# An antibody Fv against an Oenococcus helix-turn-helix regulator

The surface that the binder covers is a largely polar patch of helices and connecting loops, rich in arginine. It belongs to a helix-turn-helix transcriptional regulator from Oenococcus, and the sequence used may be a single domain of that protein.

Target sequence: MSETYERAFQTATFENRVTSARNLRGWSIQDLAEKVAQSRGKDRLSINYIRSVISGHAHGRAYEETLEAIKQVLGI

Starting antibody Fv: VH: EVKLLESGGGLVQPGGSQKLSCAASGFTFSKYWMSWVRQAPGKGLEWIGEINPNTGSANYTPSLKDKFIISRDNAKNTLYLQMSKVRSEDTALYYCARAYNMTLEYWGQGTTLTVSS VL: DIVMTQAAFSNPVTLGTSASISCRSSKSVVDDDGNYYLYWYLQKPGQSPQLLIYQLSKRASGVPDRFSSSGSGTDFTLRISRVEAEDVGVYYCAQNYDNPLTFGGGTKLEIK

Here is the predicted structure of the unmutated complex.
């Protein structure tokens, strides 16, 4: 098993935690994206980018800050 | 080598149903978001929707959500598009595409659905 | 939905000269972090679409550097320097800032 397998495993675990935490709160992905934007003091974040950060399929400016905001907003 | 092969097209009567398939090989299918895109004859590209590799949840173009169901079978490396109540404007070439970094980076050759009058 | 607008045809170009293809979005596709959710695809005659440009200005693997793309939050230009015969086809811009992912209507590049 390579670094690619380990990364995919950890990404899948995180996405499951996000889904569980979001469902507990009754939040859609759009609701989560709005909370993440508010947490970061931003007005305009892409919902699709947040989805991609959760699934491990994206990078870009402020990737780490977005990832941390997701964790903080969901308490995970 | 990444390969995507759509199948299941053909002639369908209005009001009918059809299920398209996309067979994937050359990559770890279960790790990738997949999309369906269609192209009516002589027209541009229309994104139908996408499906999450981990949860199986799908997102759709809103005007199309009641017509299409996207599903996947990760054990069979296969993506599906189920259509219902087809109409003449659903006549199109249907592509599957593998997504990476929010981009449709690899596309299949497409399969043609023709809805008769 | 974010509407992507392109002219259906470019001006025909002479081989070896430059071409520009414009695209406009109905809403900004840049976020407050400066990420651009703008993409270009080429569909050559009789072929599937292929990715050319992602994230406004990054070339996909195997795309020659004579393809470049730039723009603002709503106005974008794909530039092709030294146009070759194999560049003939329809060029689509697309956004993935918001669902649904939307394509422009496509711009056909023609050679004189």
């Amino acid at each position: 098993m390579s670094e690619t397998y380990e990364r995919a495993f950890q990404t899948a675990t995180f996405e499951n935690r996000v889904t569980s935490a979001r469902n507990l709160r009754g939040w859609s992905i759009q609701d989560l994206a709005e909370k993440v934007a508010q947490s970061r003091g931003k007005d305009r974040l892409s919902i699709n980018y947040i989805r991609s950060v959760i699934s491990g399929h994206a990078h870009g400016r402020a990737y780490e800050e977005t990832l941390e905001a997701i964790k903080q907003v969901l308490g995970i | 080598e990444v390969k995507l092969l759509e199948s299941g097209g053909g002639l369908v009567q209005p009001g009918g149903s059809q299920k398209l398939s996309c067979a994937a090989s050359g990559f770890t299918f279960s790790k990738y978001w997949m999309s369906w895109v269609r192209q009516a004859p002589g027209k541009g590209l229309e994104w139908i929707g996408e499906i999450n590799p981990n949860t199986g949840s799908a997102n759709y173009t809103p005007s199309l959500k009641d017509k299409f169901i996207i599903s996947r079978d990760n054990a069979k490396n296969t993506l599906y598009l189920q259509m219902s109540k087809v109409r003449s404007e659903d006549t199109a070439l249907y592509y599957c595409a593998r997504a990476y970094n929010m981009t449709l980076e690899y596309w299949g050759q497409g399969t043609t659905l023709t809805v008769s009058s | 939905d974010i509407v992507m607008t392109q002219a259906a045809f470019s001006n025909p170009v002479t081989l070896g000269t430059s071409a520009s293809i414009s695209c406009r979005s109905s809403k900004s596709v840049v976020d407050d972090d400066g990420n651009y959710y703008l993409y270009w695809y080429l569909q050559k005659p009789g072929q599937s679409p292929q990715l050319l440009i992602y994230q406004l200005s990054k070339r996909a693997s195997g795309v020659p550097d004579r393809f470049s793309s730039s723009g603002s939050g709503t106005d974008f230009t794909l530039r092709i320097s030294r146009v070759e015969a194999e560049d003939v086809g329809v060029y689509y811009c697309a956004q993935n800032y918001d669902n649904p992912l939307t394509f422009g209507g496509g711009t056909k590049l023609e050679i004189k």

Numbering runs sequentially along each chain and follows no antibody scheme. Binder residues carry the label VH or VL, and unlabelled residues are the target's. Each design makes one or more swaps in the parent sequence, meaning the best one so far. Nothing here is measured in a lab: the structures and the effects of the swaps are all computed predictions.

## 1. VL G34R

The first swap, VL G34R, puts a long, charged side chain into CDR-L1. The glycine has no contacts to describe, because the starting antibody cannot be placed reliably on the target.

One would expect this variant to bind far more tightly than the start, and it becomes the parent sequence. VL R34 packs against the target's R61. Two arginines can stack their flat guanidinium groups despite their like charges, which may help here. Replacing a glycine may also stiffen the loop.

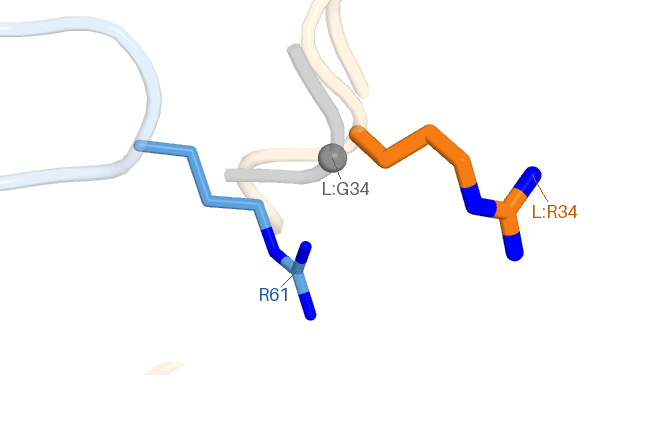
VL G34R beside target R61, with the old side chain gray, the new one orange and target residues blue. Throughout, dashed lines are the polar contacts of just the one model drawn; only those that persist from model to model count as bonds in the text.

## 2. VH N59Q, VH M102I and VL S28G

VH N59 in CDR-H2 grazes R51, and VH M102 in CDR-H3 lies against N48, Y49 and S52. VL S28 in CDR-L1 hydrogen-bonds to R44 through its backbone.

Together these swaps are predicted to impair binding severely, so the parent sequence stands. The antibody shifts: VH Q59 brushes I29 and I47, VH I102 keeps only N48, and VL G28 loses steady contact. VH Y100 and VH N101 gain hydrogen bonds, but VH W33 leaves S55 and H57. A branched isoleucine may fit less well than a flexible methionine, though any of the swaps could be responsible.

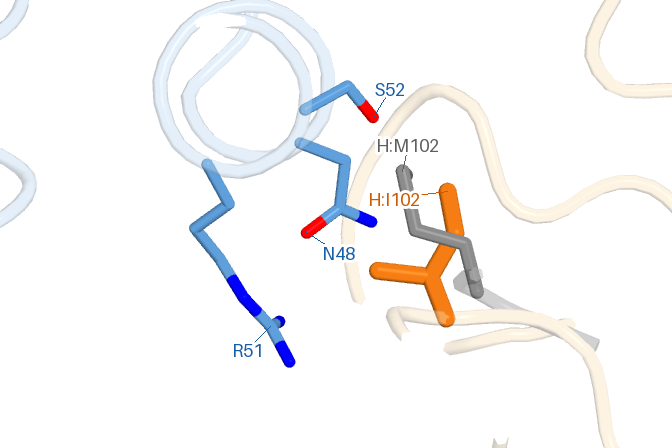
VH M102I with target N48, R51 and S52, the old binder laid onto the new pose.

## 3. VL N35W

VL N35, in CDR-L1, rests against R61 and hydrogen-bonds to its backbone.

For the binder carrying VL N35W, the modelled association is strongly disfavored relative to the parent sequence, and the swap is dropped. No reliable binding position emerges. As this is a lone swap, the loss belongs to this position. Tryptophan probably is too bulky to reproduce the close approach of a small amide to the target's main chain.

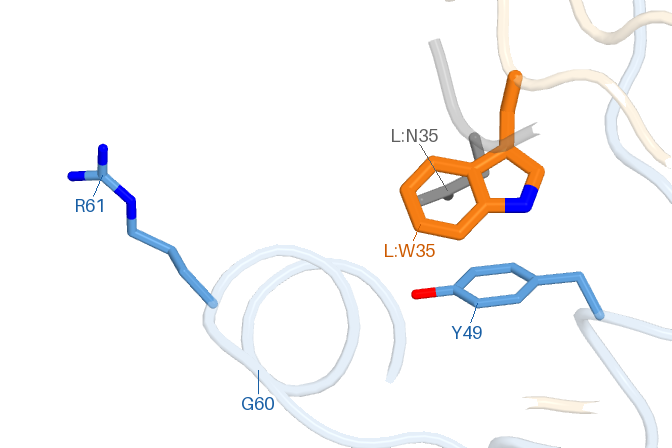
VL N35W with target Y49, G60 and R61.

## 4. VH N54A and VL N96Q

VH N54 in CDR-H2 touches T11 and A12 and hydrogen-bonds to the backbone of S55. VL N96 in CDR-L3 bonds to N48 through both backbone and side chain.

With these swaps in place, the target is predicted to be engaged much worse than by the parent sequence, which is kept. VH A54 only skims E15, VL Q96 retains just the backbone bond, and VH M102 loses S52. Alanine has no side-chain amide and glutamine carries its amide one carbon farther out, so either could account for the decline.

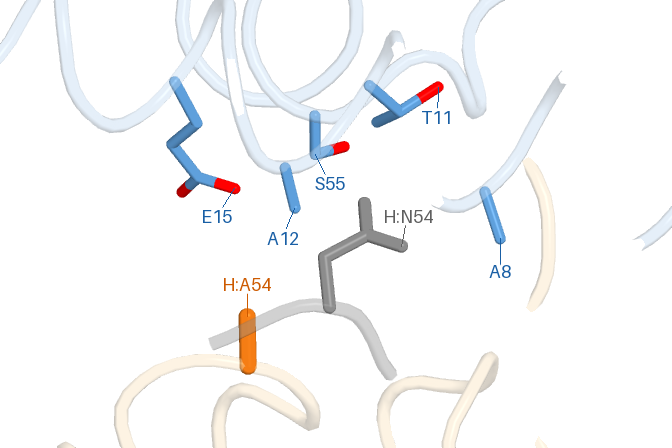
VH N54A with target T11, A12, E15 and S55.

## 5. VH Y100N and VL D33E

VH Y100 in CDR-H3 leans on H57. VL D33 in CDR-L1 forms salt bridges with R40 and K42 and touches A62.

One would expect this variant to bind far more weakly, and it is set aside. The model cannot place it with confidence. Glutamate preserves the charge, but its extra length may misalign the salt bridges. The loss of the aromatic ring beside H57 is another possible cause.

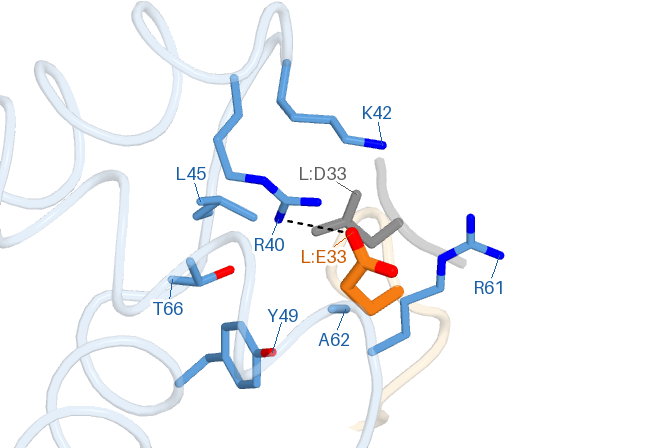
VL D33E with target R40, K42, R61 and A62.

## 6. VL D31A, VL R34G and VL N96R

In CDR-L1, VL D31 lightly touches R44, L45 and S46, while VL R34 packs against R61. VL N96 supplies its hydrogen bonds to N48.

The prediction is that this combination badly impairs binding, and the parent sequence is unchanged. No dependable complex forms. Undoing design 1 might be enough to explain that, but the swaps also remove an acid and bring a new positive charge near R51, both plausibly costly on a basic surface.

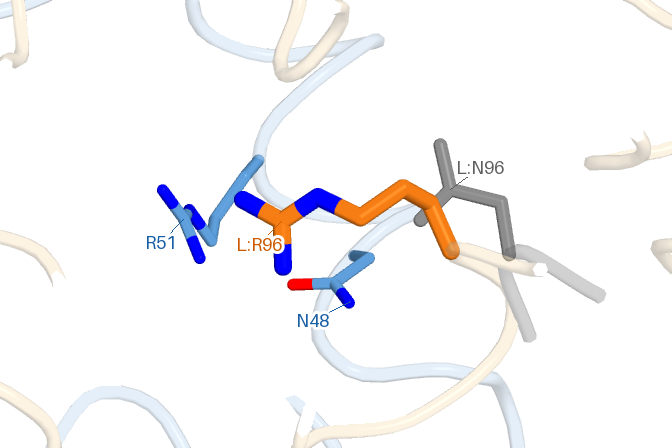
VL N96R with target N48 and R51.

## 7. VL N96D and VL Y97V

Both positions are in CDR-L3. VL N96 bonds to N48. VL Y97 lies across R44 and S46, hydrogen-bonding to R44 with its side chain and to S46 with its backbone.

For this binder, the computed association is far less favorable than for the parent sequence, which stays. Its placement is uncertain. Aspartate has asparagine's shape but lacks its side-chain hydrogen-bond donor, and valine has neither tyrosine's reach nor its hydroxyl. Either change could loosen the loop's hold.

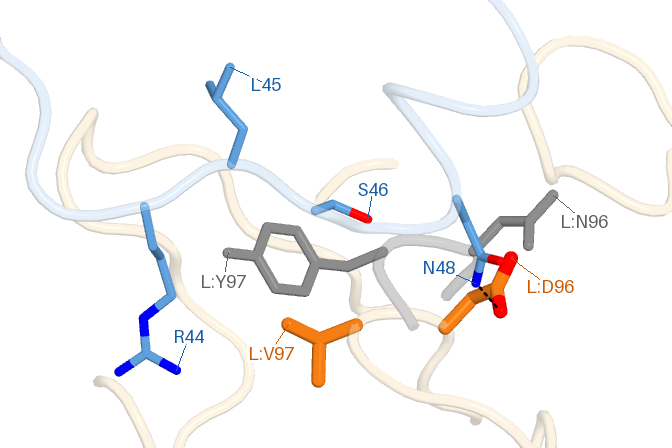
VL Y97V and VL N96D with target R44, L45, S46 and N48.

## 8. VL D32L and VL Y37K

VL D32 in CDR-L1 nestles against K42 and R44 and hydrogen-bonds to the backbone of D43 and R44, despite the like charge of D43. VL Y37, in the same loop, rests on S46 and Y49.

With both swaps in place, the target is expected to be engaged much worse, so neither is kept. The antibody finds no settled position. Leucine cannot accept the hydrogen bonds that the carboxylate does, and lysine trades a flat packing surface for a positive charge. Both are likely liabilities.

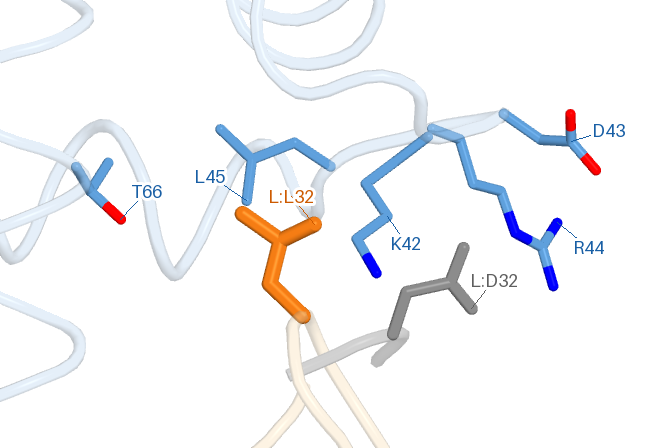
VL D32L with target K42, D43, R44 and L45.

## 9. VH M102F and VL Y97S

VH M102 packs against N48, Y49 and S52, and VL Y97 covers R44 and S46.

One would expect this variant to bind more weakly than the parent sequence, and it is not carried forward. The antibody moves, and VH F102 now touches N48, R51 and S52. VL S97 hydrogen-bonds to R44 and S46 and pairs backbone to backbone with I47 and N48, while VL D32 gains salt bridges to R40 and K42. However, VH K31 loses H57, and VH W33 loses S55 and H57. The new polar contacts apparently do not repay what the shift costs.

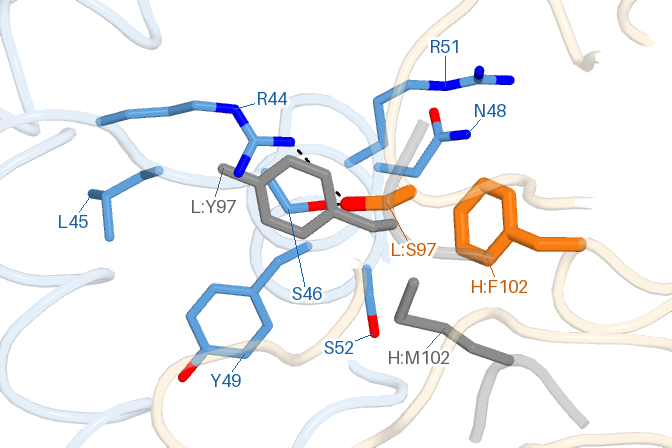
VL Y97S and VH M102F with target R44, S46, N48, Y49, R51 and S52.

## 10. VH Y32S, VH N54Q and VL S28E

VH Y32 in CDR-H1 just reaches H57. VH N54 touches T11 and A12 and bonds to the S55 backbone, and the backbone of VL S28 bonds to R44.

These swaps are predicted to impair binding heavily, leaving the parent sequence in place. Neither VH S32 nor VL E28 holds a steady contact, and VH Q54 bonds to T19 instead. VH N52 and VH T55 lose E15, and VH K31 loses H57. The longer amide may pull CDR-H2 out of register, although its effect is not isolated.

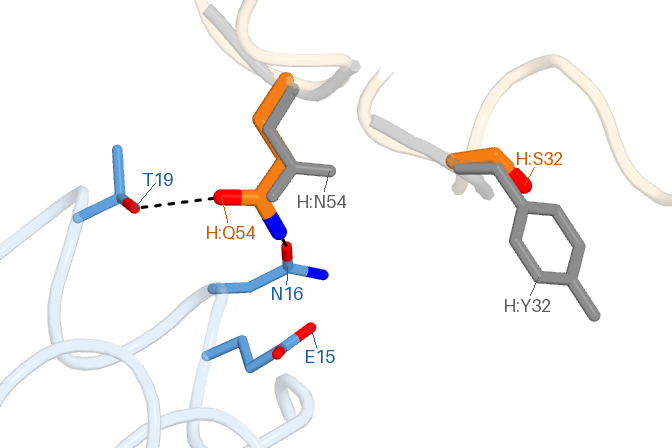
VH N54Q and VH Y32S with target E15, N16 and T19, the old binder laid onto the new pose.

## 11. VH Y32D, VL Y37F and VL D98E

VH Y32 makes glancing contact with H57, and VL Y37 packs against S46 and Y49. VL D98 in CDR-L3 bonds to N48 through its backbone.

For the binder carrying all three, the modelled association is favored over the parent sequence, and this design takes its place. VH D32 still grazes H57, VL F37 keeps the same packing partners, and VL E98 only brushes N48. VL Q55 gains a hydrogen bond to the H59 backbone. The packing at VL 37 seems to need no hydroxyl, but the contacts do not clearly explain the gain.

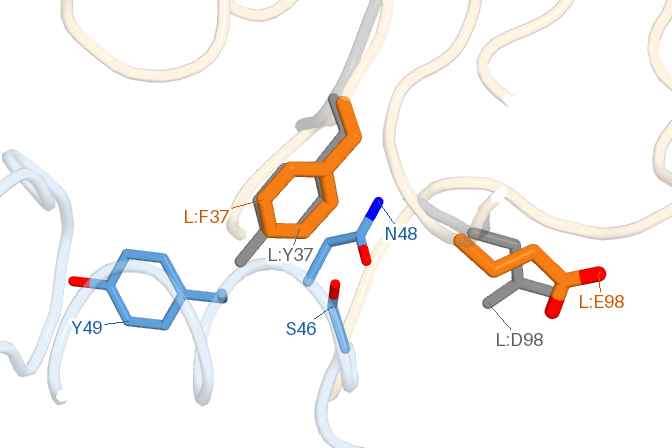
VL Y37F and VL D98E with target S46, N48 and Y49.

## 12. VH D32I and VL Y97L

VH D32 sits at the edge of H57. VL Y97 packs against and hydrogen-bonds to both R44 and S46.

With these swaps in place, the target is predicted to be engaged worse than by the parent sequence, and both are discarded. VH I32 touches H57 just as lightly, while VL L97 keeps S46 but loses R44. VL R34 picks up packing on R61, but contacts with E15, S55 and H59 disappear from VH. Leucine plausibly falls short because it lacks both the ring and the hydroxyl that meet R44.

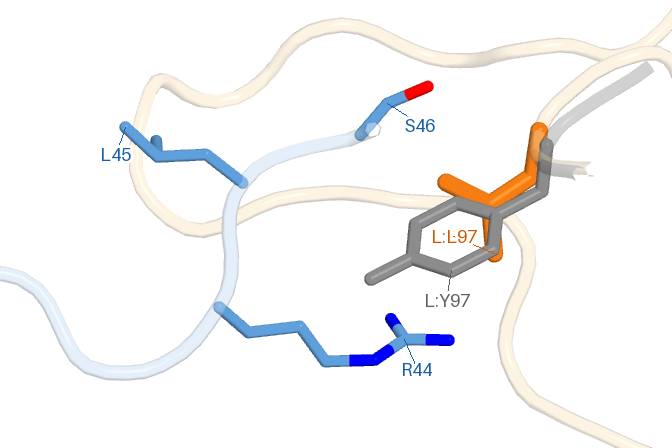
VL Y97L with target R44, L45 and S46.

## 13. VL S28N, VL N35S and VL Y97H

The backbone of VL S28 bonds to R44, VL N35 holds the R61 backbone, and VL Y97 spans R44 and S46.

One would expect this variant to bind much more weakly, so the parent sequence remains. No trustworthy arrangement is found. Serine may be too short to reach the R61 backbone, and histidine too short to stand in for tyrosine, but this design cannot apportion the loss.

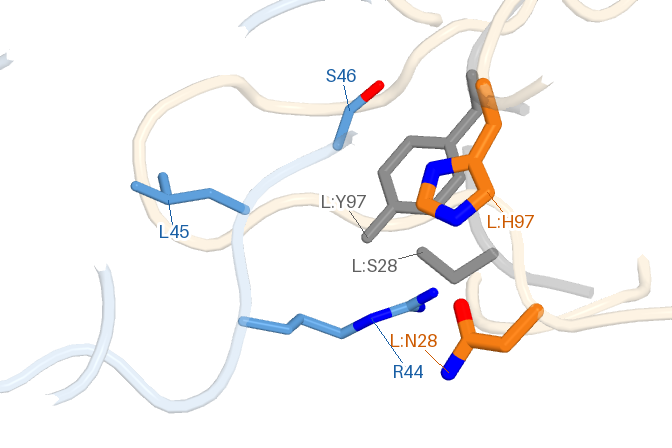
VL Y97H and VL S28N with target R44, L45 and S46.

## 14. VH E105D and VL S28N

VH E105 in CDR-H3 has no steady contact with the target. VL S28 meets R44 only through its backbone.

This pair is predicted to improve binding, and it becomes the parent sequence. VL N28 keeps the backbone bond and also packs against R44, while VH D105 stays off the target. VH W33 gains a hydrogen bond to H57, VH P53 packs against H57 and VL R34 against R61, though VL Q55 loses H59. The added R44 contact is a plausible cause, but an indirect effect of VH D105 is possible. The result also suggests that the other two swaps drove the loss in design 13.

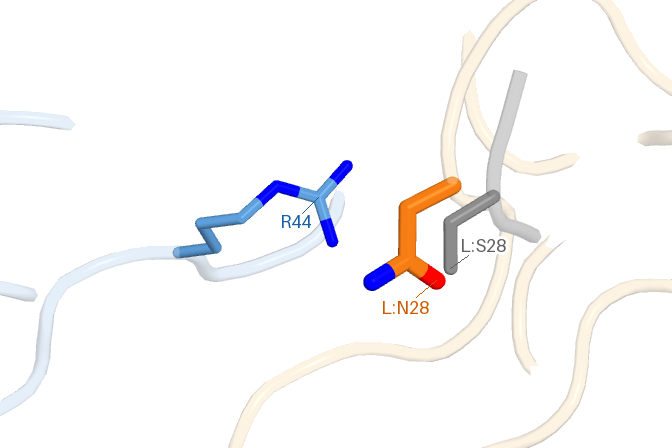
VL S28N with target R44.

## 15. VH N59H and VL F37Y

VH N59 only skims R51, and VL F37 lies against S46 and Y49.

For this binder, the computed association is strongly disfavored relative to the parent sequence, which is retained. Both new residues keep the same partners, and the one evident loss is the hydrogen bond from VH W33 to H57. That hardly explains so large a drop. Tyrosine at VL 37 supports a well-defined complex in design 1, which casts some suspicion on VH H59 without settling the matter.

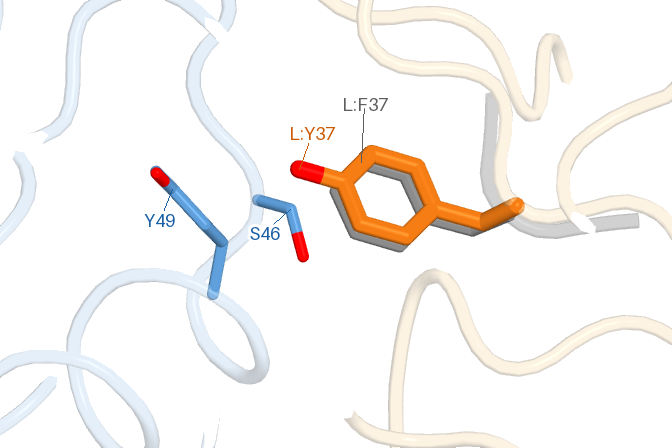
VL F37Y with target S46 and Y49.

## 16. VH N52R, VH N59D and VL D33Q

VH N52 in CDR-H2 hydrogen-bonds to E15, and VH N59 brushes R51. VL D33 pairs with R40 and K42 and touches A62.

With these swaps in place, the target is expected to be engaged far worse, and the design is dropped. It cannot be positioned with confidence. The new VH charges complement E15 and R51 on paper, but arginine may be too long for its site. Glutamine at VL 33 also gives up the charge that the salt bridges require.

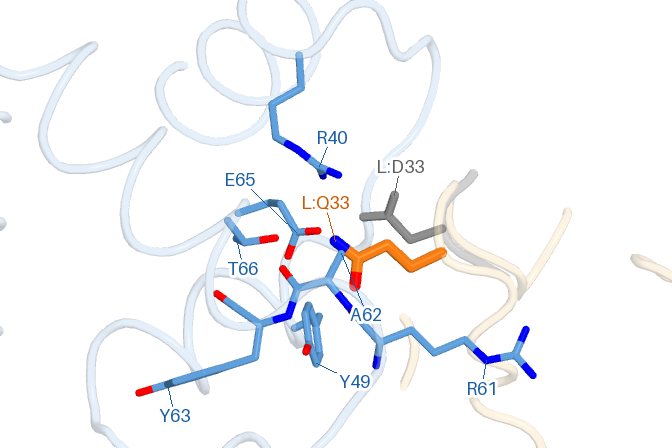
VL D33Q with target R40, R61 and A62, the variant laid onto the earlier design's pose.

## 17. VL N28T, VL D31Y and VL D32W

All three positions lie in CDR-L1. VL N28 holds R44, VL D31 packs against L45, and VL D32 fits against K42 and R44 while bonding to the backbone of D43 and R44.

One would expect this variant to bind far more weakly than the parent sequence, which carries on. No stable placement emerges. Two large rings replace two small acids, probably crowding the target's loop and weakening the attraction to its basic residues. The threonine's share is unknown.

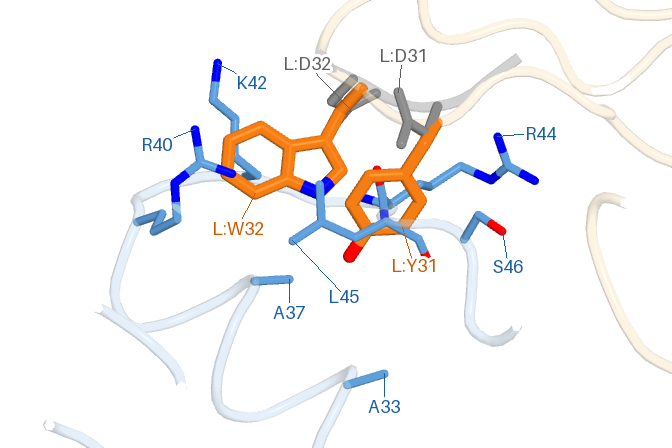
VL D32W and VL D31Y with target R40, K42, R44, L45 and S46, the variant laid onto the earlier design's pose.

## 18. VL R34G and VL N99D

VL R34 packs against R61, close to its like charge. VL N99 in CDR-L3 hydrogen-bonds to N48.

The pair is predicted to impair binding greatly and is not adopted. VL D99 keeps the N48 bond and adds a salt bridge to R51, but VL G34 scarcely reaches R61. VH W33 loses its hydrogen bonds to S55 and H57, and VH N54 its bond to S55. Given design 1, removing the arginine is the likelier cause, and the new salt bridge does not rescue it.

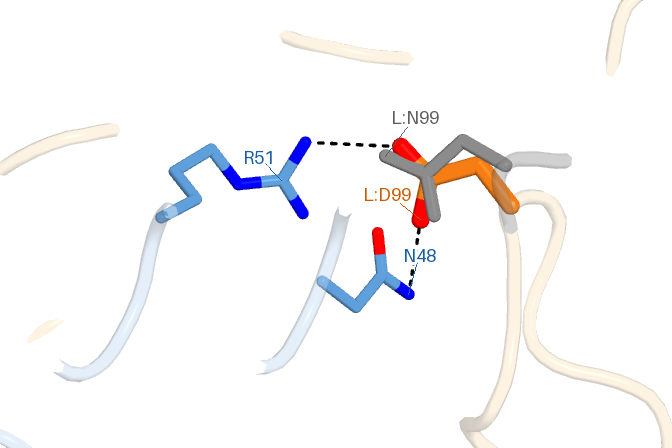
VL N99D with target N48 and R51.

## The best design

Design 14 is the best overall. It carries VH Y32D and VH E105D, together with VL S28N, VL G34R, VL Y37F and VL D98E. It is predicted to bind far better than the start, with a confidently modelled interface.

Final sequence: VH: EVKLLESGGGLVQPGGSQKLSCAASGFTFSKDWMSWVRQAPGKGLEWIGEINPNTGSANYTPSLKDKFIISRDNAKNTLYLQMSKVRSEDTALYYCARAYNMTLDYWGQGTTLTVSS VL: DIVMTQAAFSNPVTLGTSASISCRSSKNVVDDDRNYFLYWYLQKPGQSPQLLIYQLSKRASGVPDRFSSSGSGTDFTLRISRVEAEDVGVYYCAQNYENPLTFGGGTKLEIK

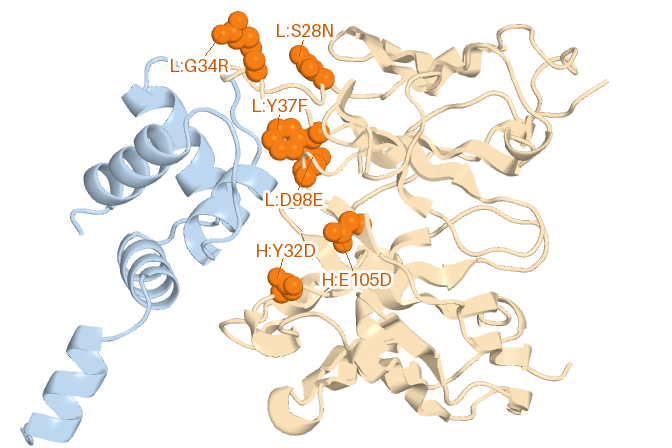
The whole final complex, with the target pale blue, the binder pale orange and side chains that differ from the start as orange spheres.

## What this target wants from a binder

The predictions favor a CDR-L1 that meets the target's basic loops with the right reach. The best-supported choices, each tested by a lone swap, are arginine over glycine at VL 34 and asparagine over tryptophan at VL 35, both against R61. The remaining preferences are inferred from combined swaps and modelled contacts. They include short acids at VL 32, for the D43 and R44 backbone, and at VL 33, for R40 and K42. Asparagine at VL 28 adds packing on R44, and an aromatic ring at VL 37 covers S46 and Y49.

In CDR-L3, the models favor tyrosine at VL 97 across R44 and S46, with asparagines at VL 96 and VL 99 bonding to N48. On the other side, VH W33 holds S55 and H57, and the small amides of VH N52 and VH N54 hold E15 and the S55 backbone. VH N101 meets H59, and the flexible VH M102 lies over N48, Y49 and S52.

The predictions argue against bulky or hydrophobic replacements for the small polar residues of CDR-L1, and against lengthening a well-placed amide or acid by even one carbon. They also counsel caution at VH N59, where every design with a swap fares poorly despite its light contact. Finally, they do not favor a new salt bridge when it comes with the loss of the VH contacts to S55 and H57.